# Tuning a minibinder against a HEPN domain-containing protein

The target is a HEPN domain-containing protein from Pseudomonadota.

Target sequence: MDEVDDCDIGAWLASRPTLTEERNHPNHWFNRGADLHASAGALWYAMQHDEQKKIARELGFGRGYSLGVACWPVYHMMCGLALEVIMKAVLVQRSSHVEKTHSLVKLVELLRLTKSADELSMLRYYEQAVVWAGRYPVPTRCTDEKLKEYWSLAGDVLTSPVKMSSDSTIEIRTGNGASDWERFSAMWSEIASLFKHT

Starting minibinder: KLTIQIVSDKPTELFIILRIVKDGDVVAILEVFYDKETGEVNIKVLGIIGPPISQEYLMEKAKIAVEIARKYLASQ

Computed backbone of the complex, before any changes:
């Protein structure tokens, strides 16, 4: 037998979160960060397999188009976005404040995380991919100095020099794995482990 | 000086970022990819810093960079 209680439906309705407040719940931030994490993994997989030429052909791109080249900056942007959103999920859970910065280093500071100098440099690289390099050919208010700084950062973070002969006119640098899925995913998962599932 | 960053080496293609350095300063940066099936080299000029550099010169350096990178990779 259901008894109709005397309740103030008007007061109850006024006490409900707005749609915006509901969408800012920490769980939604976490879920979006997890989706971005998975999306970066899917992109990494597509970039590393011989099937990228087949995928490009099936999608109708020309014979000279390389999905590996095209996806490279987008993969780094996706990694940066996943890190940004997961850090914000933890911050929202702790303080209910939605931090608006795109600075990954600042988010690490706000979380009180200890990161090595190499890890901080990697975060600065991902931040550049999020803010512009994964999206545009130049940053807002671009100068030659900003582009040189970006390319220097990218080279320093993502590559290591190869020991060569005495020919000083040639330097080869090879990828050092710093942005490989395993390394990115480990960093993401470490931060995600701070999130309290309730 | 040519600074050759091997970004990825796949059975079908080789992707390089090439920096041309003069007196310690980067003067040109290219995205270079080599199609292993056709033998074609394609470049995207990201920037030229300082005096103008011809497209022909940039393509010549890109082809040299691909050859050097391929020799290095074959020795591994």
């Amino acid at each position: 037998m259901d008894e109709v209680d005397d309740c103030d439906i008007g007061a109850w309705l006024a006490s409900r979160p707005t749609l915006t407040e509901e969408r800012n719940h920490p769980n939604h931030w976490f879920n979006r960060g997890a989706d971005l994490h998975a999306s970066a993994g899917a992109l990494w997989y597509a970039m590393q397999h011989d099937e990228q030429k087949k995928i490009a052909r099936e999608l109708g791109f020309g014979r000279g188009y390389s999905l590996g080249v095209a996806c490279w900056p987008v993969y780094h942007m996706m990694c940066g976005l996943a890190l940004e959103v997961i850090m914000k999920a933890v911050l929202v859970q702790r303080s209910s404040h939605v931090e608006k910065t795109h600075s990954l280093v600042k988010l690490v500071e706000l979380l009180r995380l200890t990161k090595s100098a190499d890890e901080l440099s990697m975060l600065r690289y991902y931040e550049q991919a999020v803010v512009w390099a994964g999206r545009y050919p130049v940053p807002t208010r671009c100068t030659d100095e900003k582009l040189k700084e970006y390319w220097s950062l990218a080279g320093d973070v993502l590559t290591s020099p190869v020991k060569m002969s005495s020919d000083s006119t040639i330097e080869i640098r090879t990828g050092n794995g710093a942005s490989d899925w395993e390394r990115f995913s480990a960093m993401w998962s470490e931060i995600a482990s701070l999130f309290k599932h309730t | 000086k040519l600074t050759i960053q091997i970004v990825s080496d796949k059975p079908t293609e080789l992707f390089i970022i090439l920096r041309i350095v003069k007196d310690g300063d980067v003067v040109a940066i290219l995205e270079v990819f080599y199609d292993k099936e056709t033998g074609e080299v394609n470049i995207k000029v990201l920037g030229i810093i300082g005096p103008p550099i011809s497209q022909e010169y940039l393509m010549e350096k890109a082809k040299i960079a691909v050859e050097i990178a391929r020799k290095y990779l074959a020795s591994q």

All structures and binding effects here come from predicted complexes and their computed interface quality, not from measurements.

## 1. Mutant I4V

Problem: The starting binder has no reliable placement on the target, so I4, in its first strand, has no assignable contacts. What does the smaller valine do here?

Solution: Predicted binding is essentially unchanged, and the starting design remains the current lead. The mutant's placement is just as uncertain.

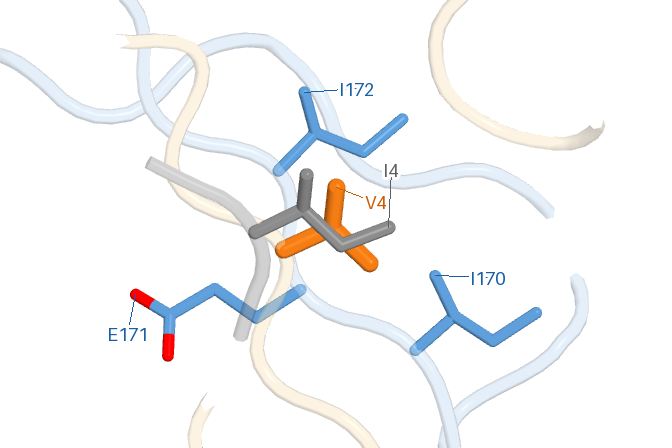
I4V near target I170, E171 and I172, with the old side chain in gray, the new one in orange and target residues in blue. The close-ups each come from a single predicted structure, whose polar contacts are dashed; some don't hold up in repeat predictions, and the text doesn't count them.

## 2. Mutant K1S

Problem: K1 opens the binder's first strand and likewise has no dependable contacts. How does serine compare?

Solution: K1S is predicted to boost binding and becomes the current lead. The binder now adopts a well-defined position, with S1 against target T169, though that contact alone does not explain the gain.

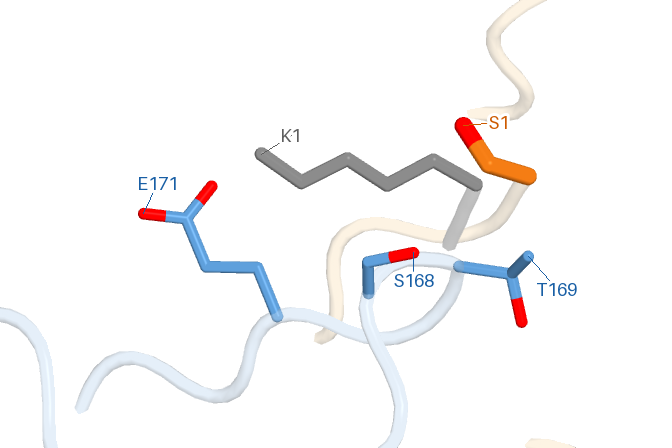
K1S beside target S168, T169 and E171.

## 3. Mutant V7I

Problem: Farther along the first strand, V7 rests against target W72. What happens with isoleucine, one carbon larger?

Solution: The mutant outperforms in silico, and V7I is kept. I7 still meets target W72, perhaps covering the ring more fully. Nearby, binder I6 gains contact with target T174, while binder I4 loses its packing on target I172.

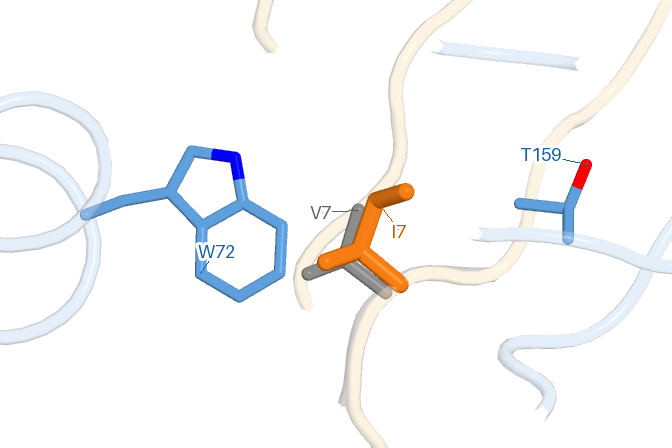
V7I with target W72 and T159.

## 4. Mutant I6E

Problem: First-strand I6 packs against target I172 and T174, and its backbone hydrogen bonds to that of target R173 and G175. How does glutamate fare?

Solution: I6E is predicted to destabilize the complex severely, leaving no trustworthy binding geometry. A charge in place of nonpolar packing probably disrupts the pairing between the binder and target strands.

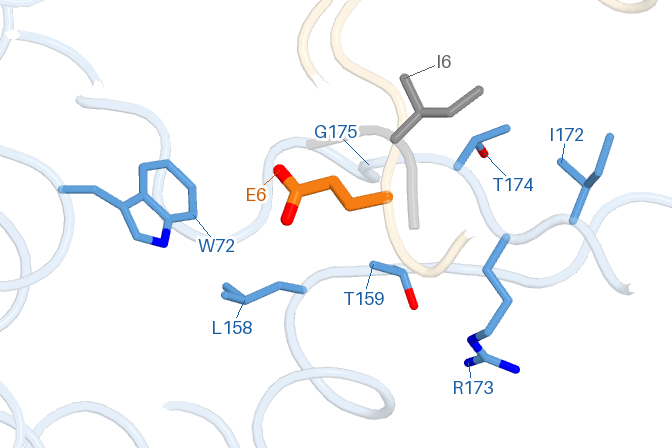
I6E among target residues including I172, R173, T174 and G175.

## 5. Mutant E37D

Problem: E37, in a binder loop, forms a salt bridge with target K53. What does shortening it to aspartate do?

Solution: It makes little difference in silico, so E37 stays. D37 forms the same salt bridge, suggesting that either acidic side chain can reach the flexible lysine.

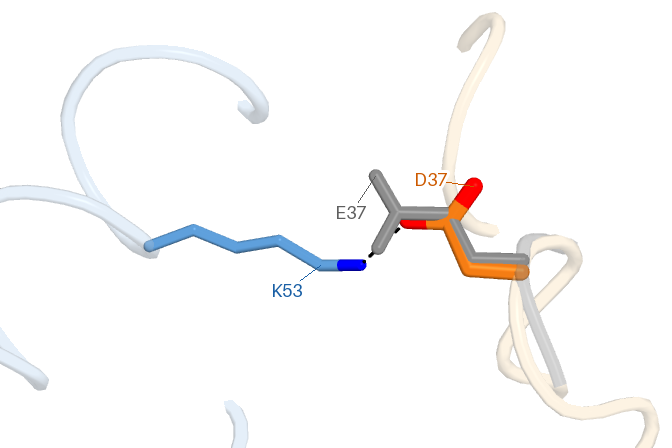
E37D next to target K53.

## 6. Mutant K10R

Problem: K10, in the first strand, hydrogen bonds to the backbone of target M47. How does arginine compare?

Solution: Predicted binding holds steady, and the current lead keeps K10. R10 preserves the hydrogen bond, presumably because both side chains offer a donor at the end of a long arm.

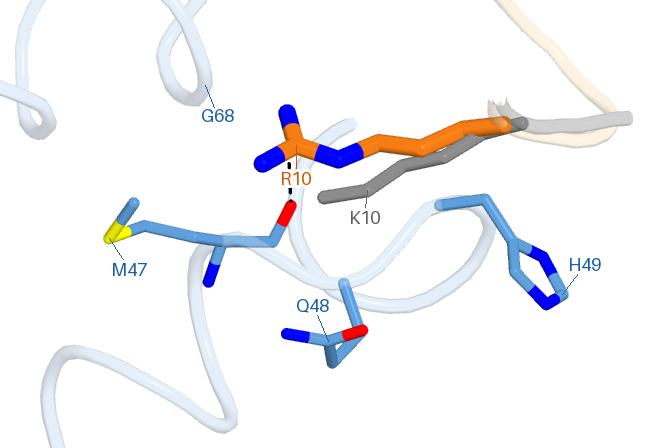
K10R with target M47, Q48, H49 and G68.

## 7. Mutant G47Y

Problem: G47, in the binder's fourth strand, only grazes target W151. What follows from placing a tyrosine there?

Solution: G47Y is predicted to diminish binding sharply. Y47 reaches target D144 and K148, but binder I49 loses its own contact with that lysine. The site may have little room for a side chain, or may depend on glycine's backbone freedom.

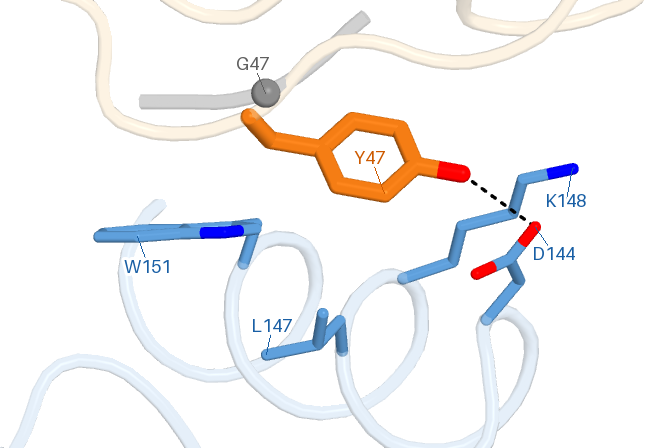
G47Y near target D144, L147, K148 and W151.

## 8. Mutant F15V

Problem: F15, in the second strand, lies against target V69 and W72. What is the effect of valine, which is also nonpolar?

Solution: The mutant underperforms badly in silico and can no longer be placed reliably on the target. Valine likely lacks the reach and broad face with which phenylalanine covers this patch.

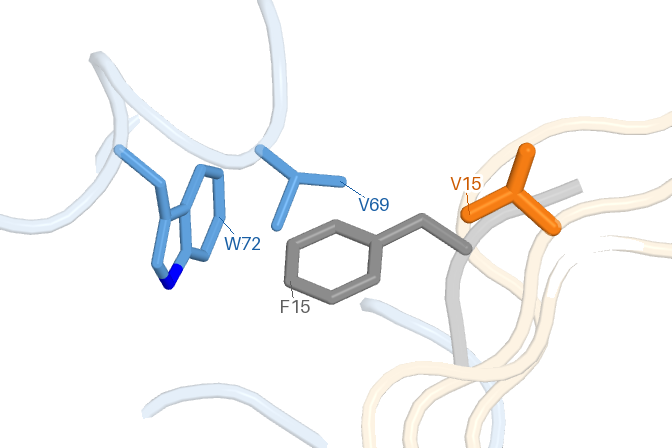
F15V beside target V69 and W72.

## 9. Mutant I6R

Problem: Binder I6 contacts target I172 and T174 while pairing with the backbone of target R173 and G175. What does a positively charged arginine do here?

Solution: I6R is predicted to destabilize the complex greatly, and no dependable arrangement emerges. Since both charges fare poorly, the likely cause is the loss of a branched, nonpolar side chain well suited to a strand.

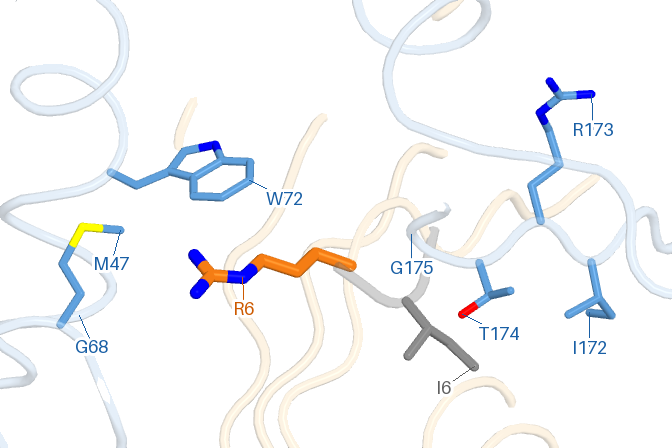
I6R among target residues including W72, I172, R173 and T174.

## 10. Mutant T3I

Problem: First-strand T3 both touches and hydrogen bonds to target E171. How does isoleucine fare in its place?

Solution: T3I is predicted to stabilize the complex and joins the current lead. I3 gives up the hydrogen bond but still rests on target E171. Its larger nonpolar surface and strong preference for strands may outweigh a bond that water could also supply.

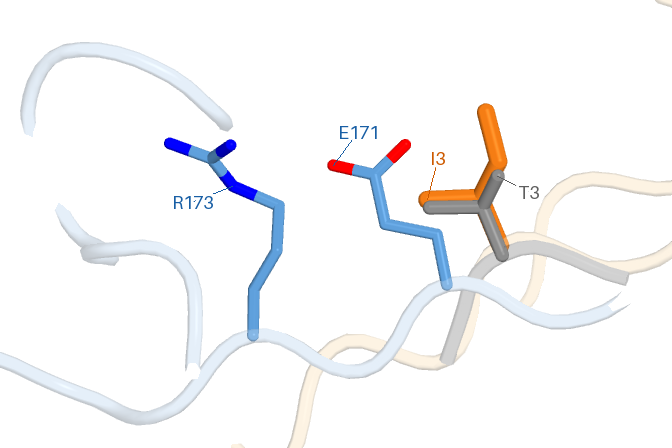
T3I with target E171 and R173.

## 11. Mutant K44W

Problem: K44, in the fourth strand, makes only glancing contact with target V69. What does tryptophan change?

Solution: K44W underperforms in silico and is set aside. W44 does pack against target V69, and binder I49 gains target D144 and W151, while binder R19 comes near the similarly charged target R173. These mixed changes do not clearly explain the decline.

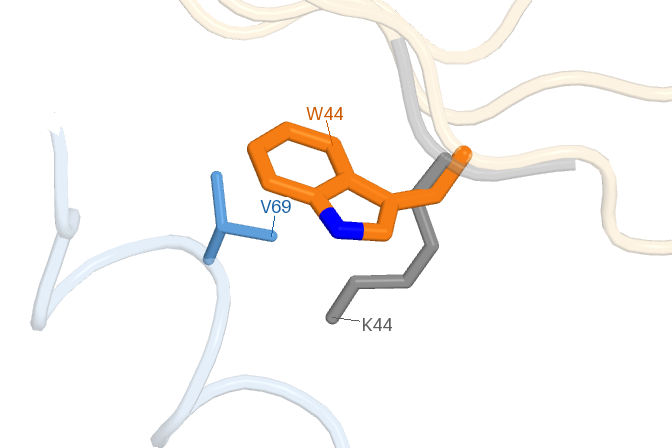
K44W next to target V69.

## 12. Mutant F15H

Problem: The ring of binder F15 spans target V69 and W72. How does histidine's ring compare?

Solution: The substitution is predicted to diminish binding steeply. H15 merely brushes target W72, binder F33 loses target G64 and S66, and binder R19 approaches target R173. Histidine is probably too small and polar to hold this hydrophobic patch.

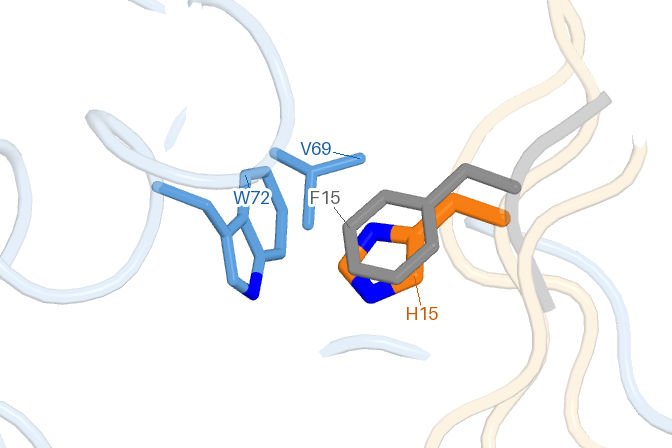
F15H beside target V69 and W72.

## 13. Mutant Y72M

Problem: Y72, on the binder's helix, sits against target V162, I172 and T174. What happens with a flexible methionine?

Solution: In silico, Y72M underperforms by a wide margin. M72 keeps target I172 and picks up M164, but loses V162 and T174. Elsewhere, binder I4 gains target I172, binder I49 gains target W151, and binder R19 again nears target R173. Tyrosine's flat ring seems to cover this surface in a way a slender chain cannot.

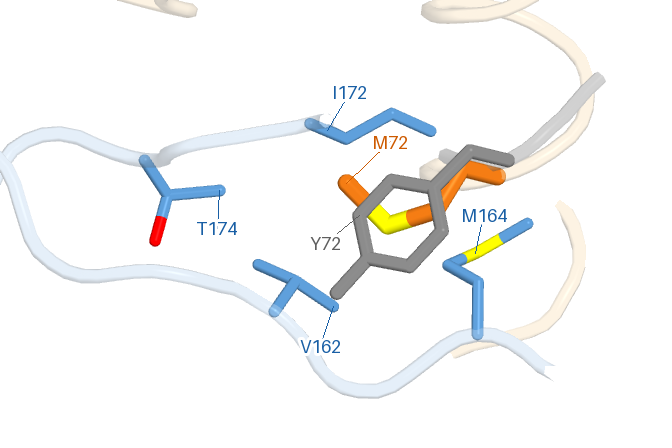
Y72M with target V162, M164, I172 and T174.

## 14. Mutant I29A

Problem: I29, in the third strand, leans on target W151. What does trimming it to alanine do?

Solution: I29A is predicted to boost binding and is carried forward. A29 still contacts target W151, binder R19 now joins it there, and binder Q5 gains target T159. The smaller residue may let its neighbors settle around the tryptophan. The gain comes even with binder R19 close to the positive target R173.

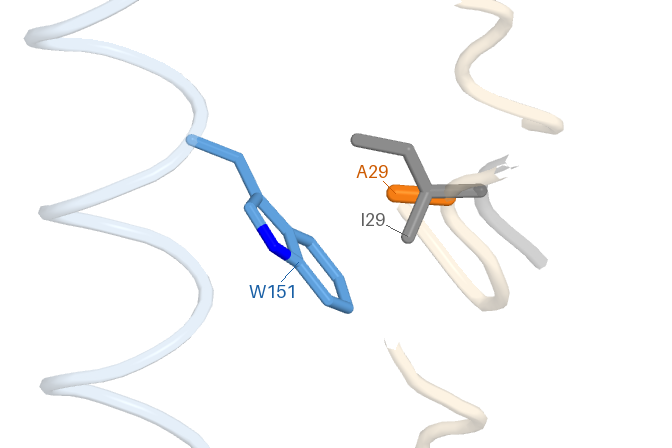
I29A next to target W151.

## 15. Mutant G47A

Problem: Fourth-strand G47 lies just within reach of target W151. What is the effect of adding a methyl group?

Solution: G47A is predicted to destabilize the complex markedly. A47 presses against target W151, but binder R19 loses its contact with that ring. As with tyrosine, a new contact comes at another residue's expense, suggesting that this spot is best left without a side chain.

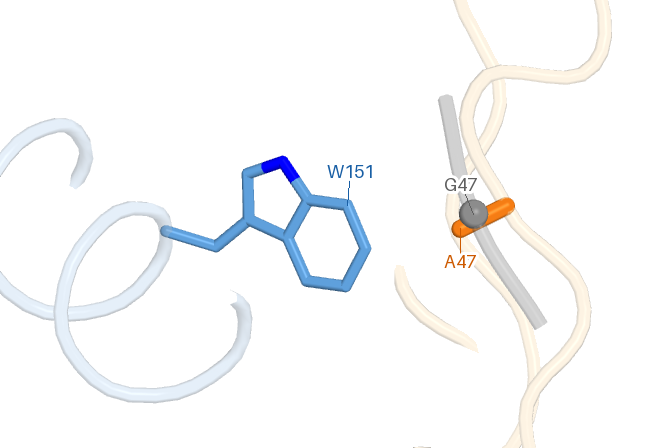
G47A beside target W151.

## 16. Mutant S1K

Problem: Binder S1 touches target T169. What happens if the original lysine returns in the current lead?

Solution: The two designs are roughly level in silico, so S1 stays. K1 keeps the contact and adds a salt bridge to target E171, while the bridge between binder E37 and target K53 disappears. These changes may cancel, and serine's earlier advantage appears to depend on the surrounding sequence.

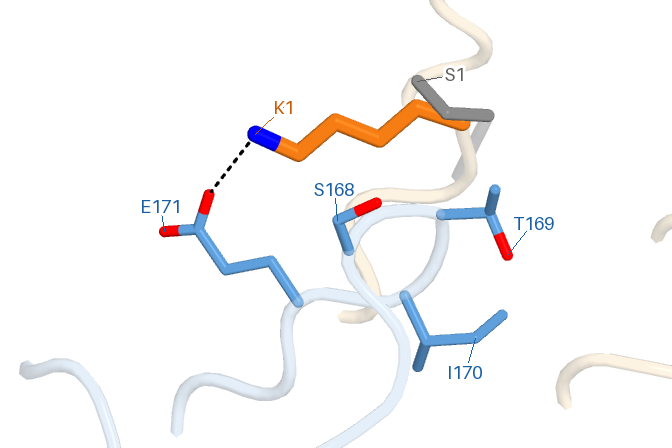
S1K with target S168, T169, I170 and E171.

## 17. Mutant F15R

Problem: Second-strand F15 contacts target V69 and W72. How does arginine, which can stack on aromatic rings, fare here?

Solution: F15R is predicted to diminish binding drastically, and the binder's position becomes uncertain. Together with valine and histidine, this points to a need for a side chain that is both large and nonpolar.

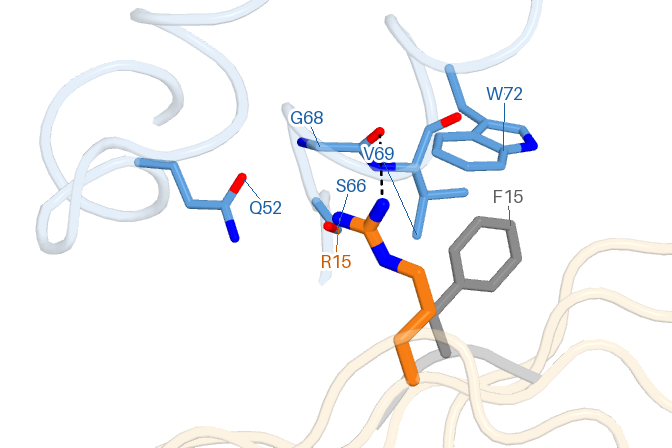
F15R near target Q52, S66, G68, V69 and W72.

## The final design

The best design is K1S+T3I+V7I+I29A. It far outperforms the start in silico, and its interface is predicted with confidence.

Final sequence: SLIIQIISDKPTELFIILRIVKDGDVVAALEVFYDKETGEVNIKVLGIIGPPISQEYLMEKAKIAVEIARKYLASQ

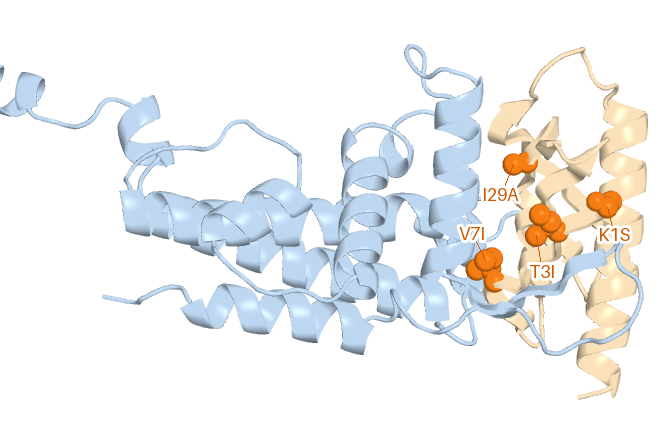
The final complex, with the target in pale blue, the binder in pale orange and the side chains changed by K1S+T3I+V7I+I29A as orange spheres.

## What this target wants from a binder

The predictions favor a binder strand that pairs with the target's, through backbone hydrogen bonds from binder L2, I4 and I6 to target T169, E171, R173 and G175. Isoleucine is preferred over the alternatives tried at binder positions 3, 6 and 7.

They also favor large aromatic residues at two sites: binder F15 on target V69 and W72, and binder Y72 on target V162 and I172. Around target W151, small residues do better. Alanine at binder position 29 and glycine at 47 seem to leave room for binder R19 and I49 to pack.

The polar contacts tested tolerate conservative swaps, with lysine or arginine at binder position 10 bonding to the backbone of target M47, and either acid at 37 pairing with target K53. Serine at binder position 1 helps the starting design, but lysine does about as well in the final one.

The predictions argue against a charge at binder position 6, a smaller or more polar residue at 15, methionine at 72, tryptophan at 44 and even a methyl group at 47. Several of these add contacts and still underperform in silico, so each new contact needs weighing against what changes around it.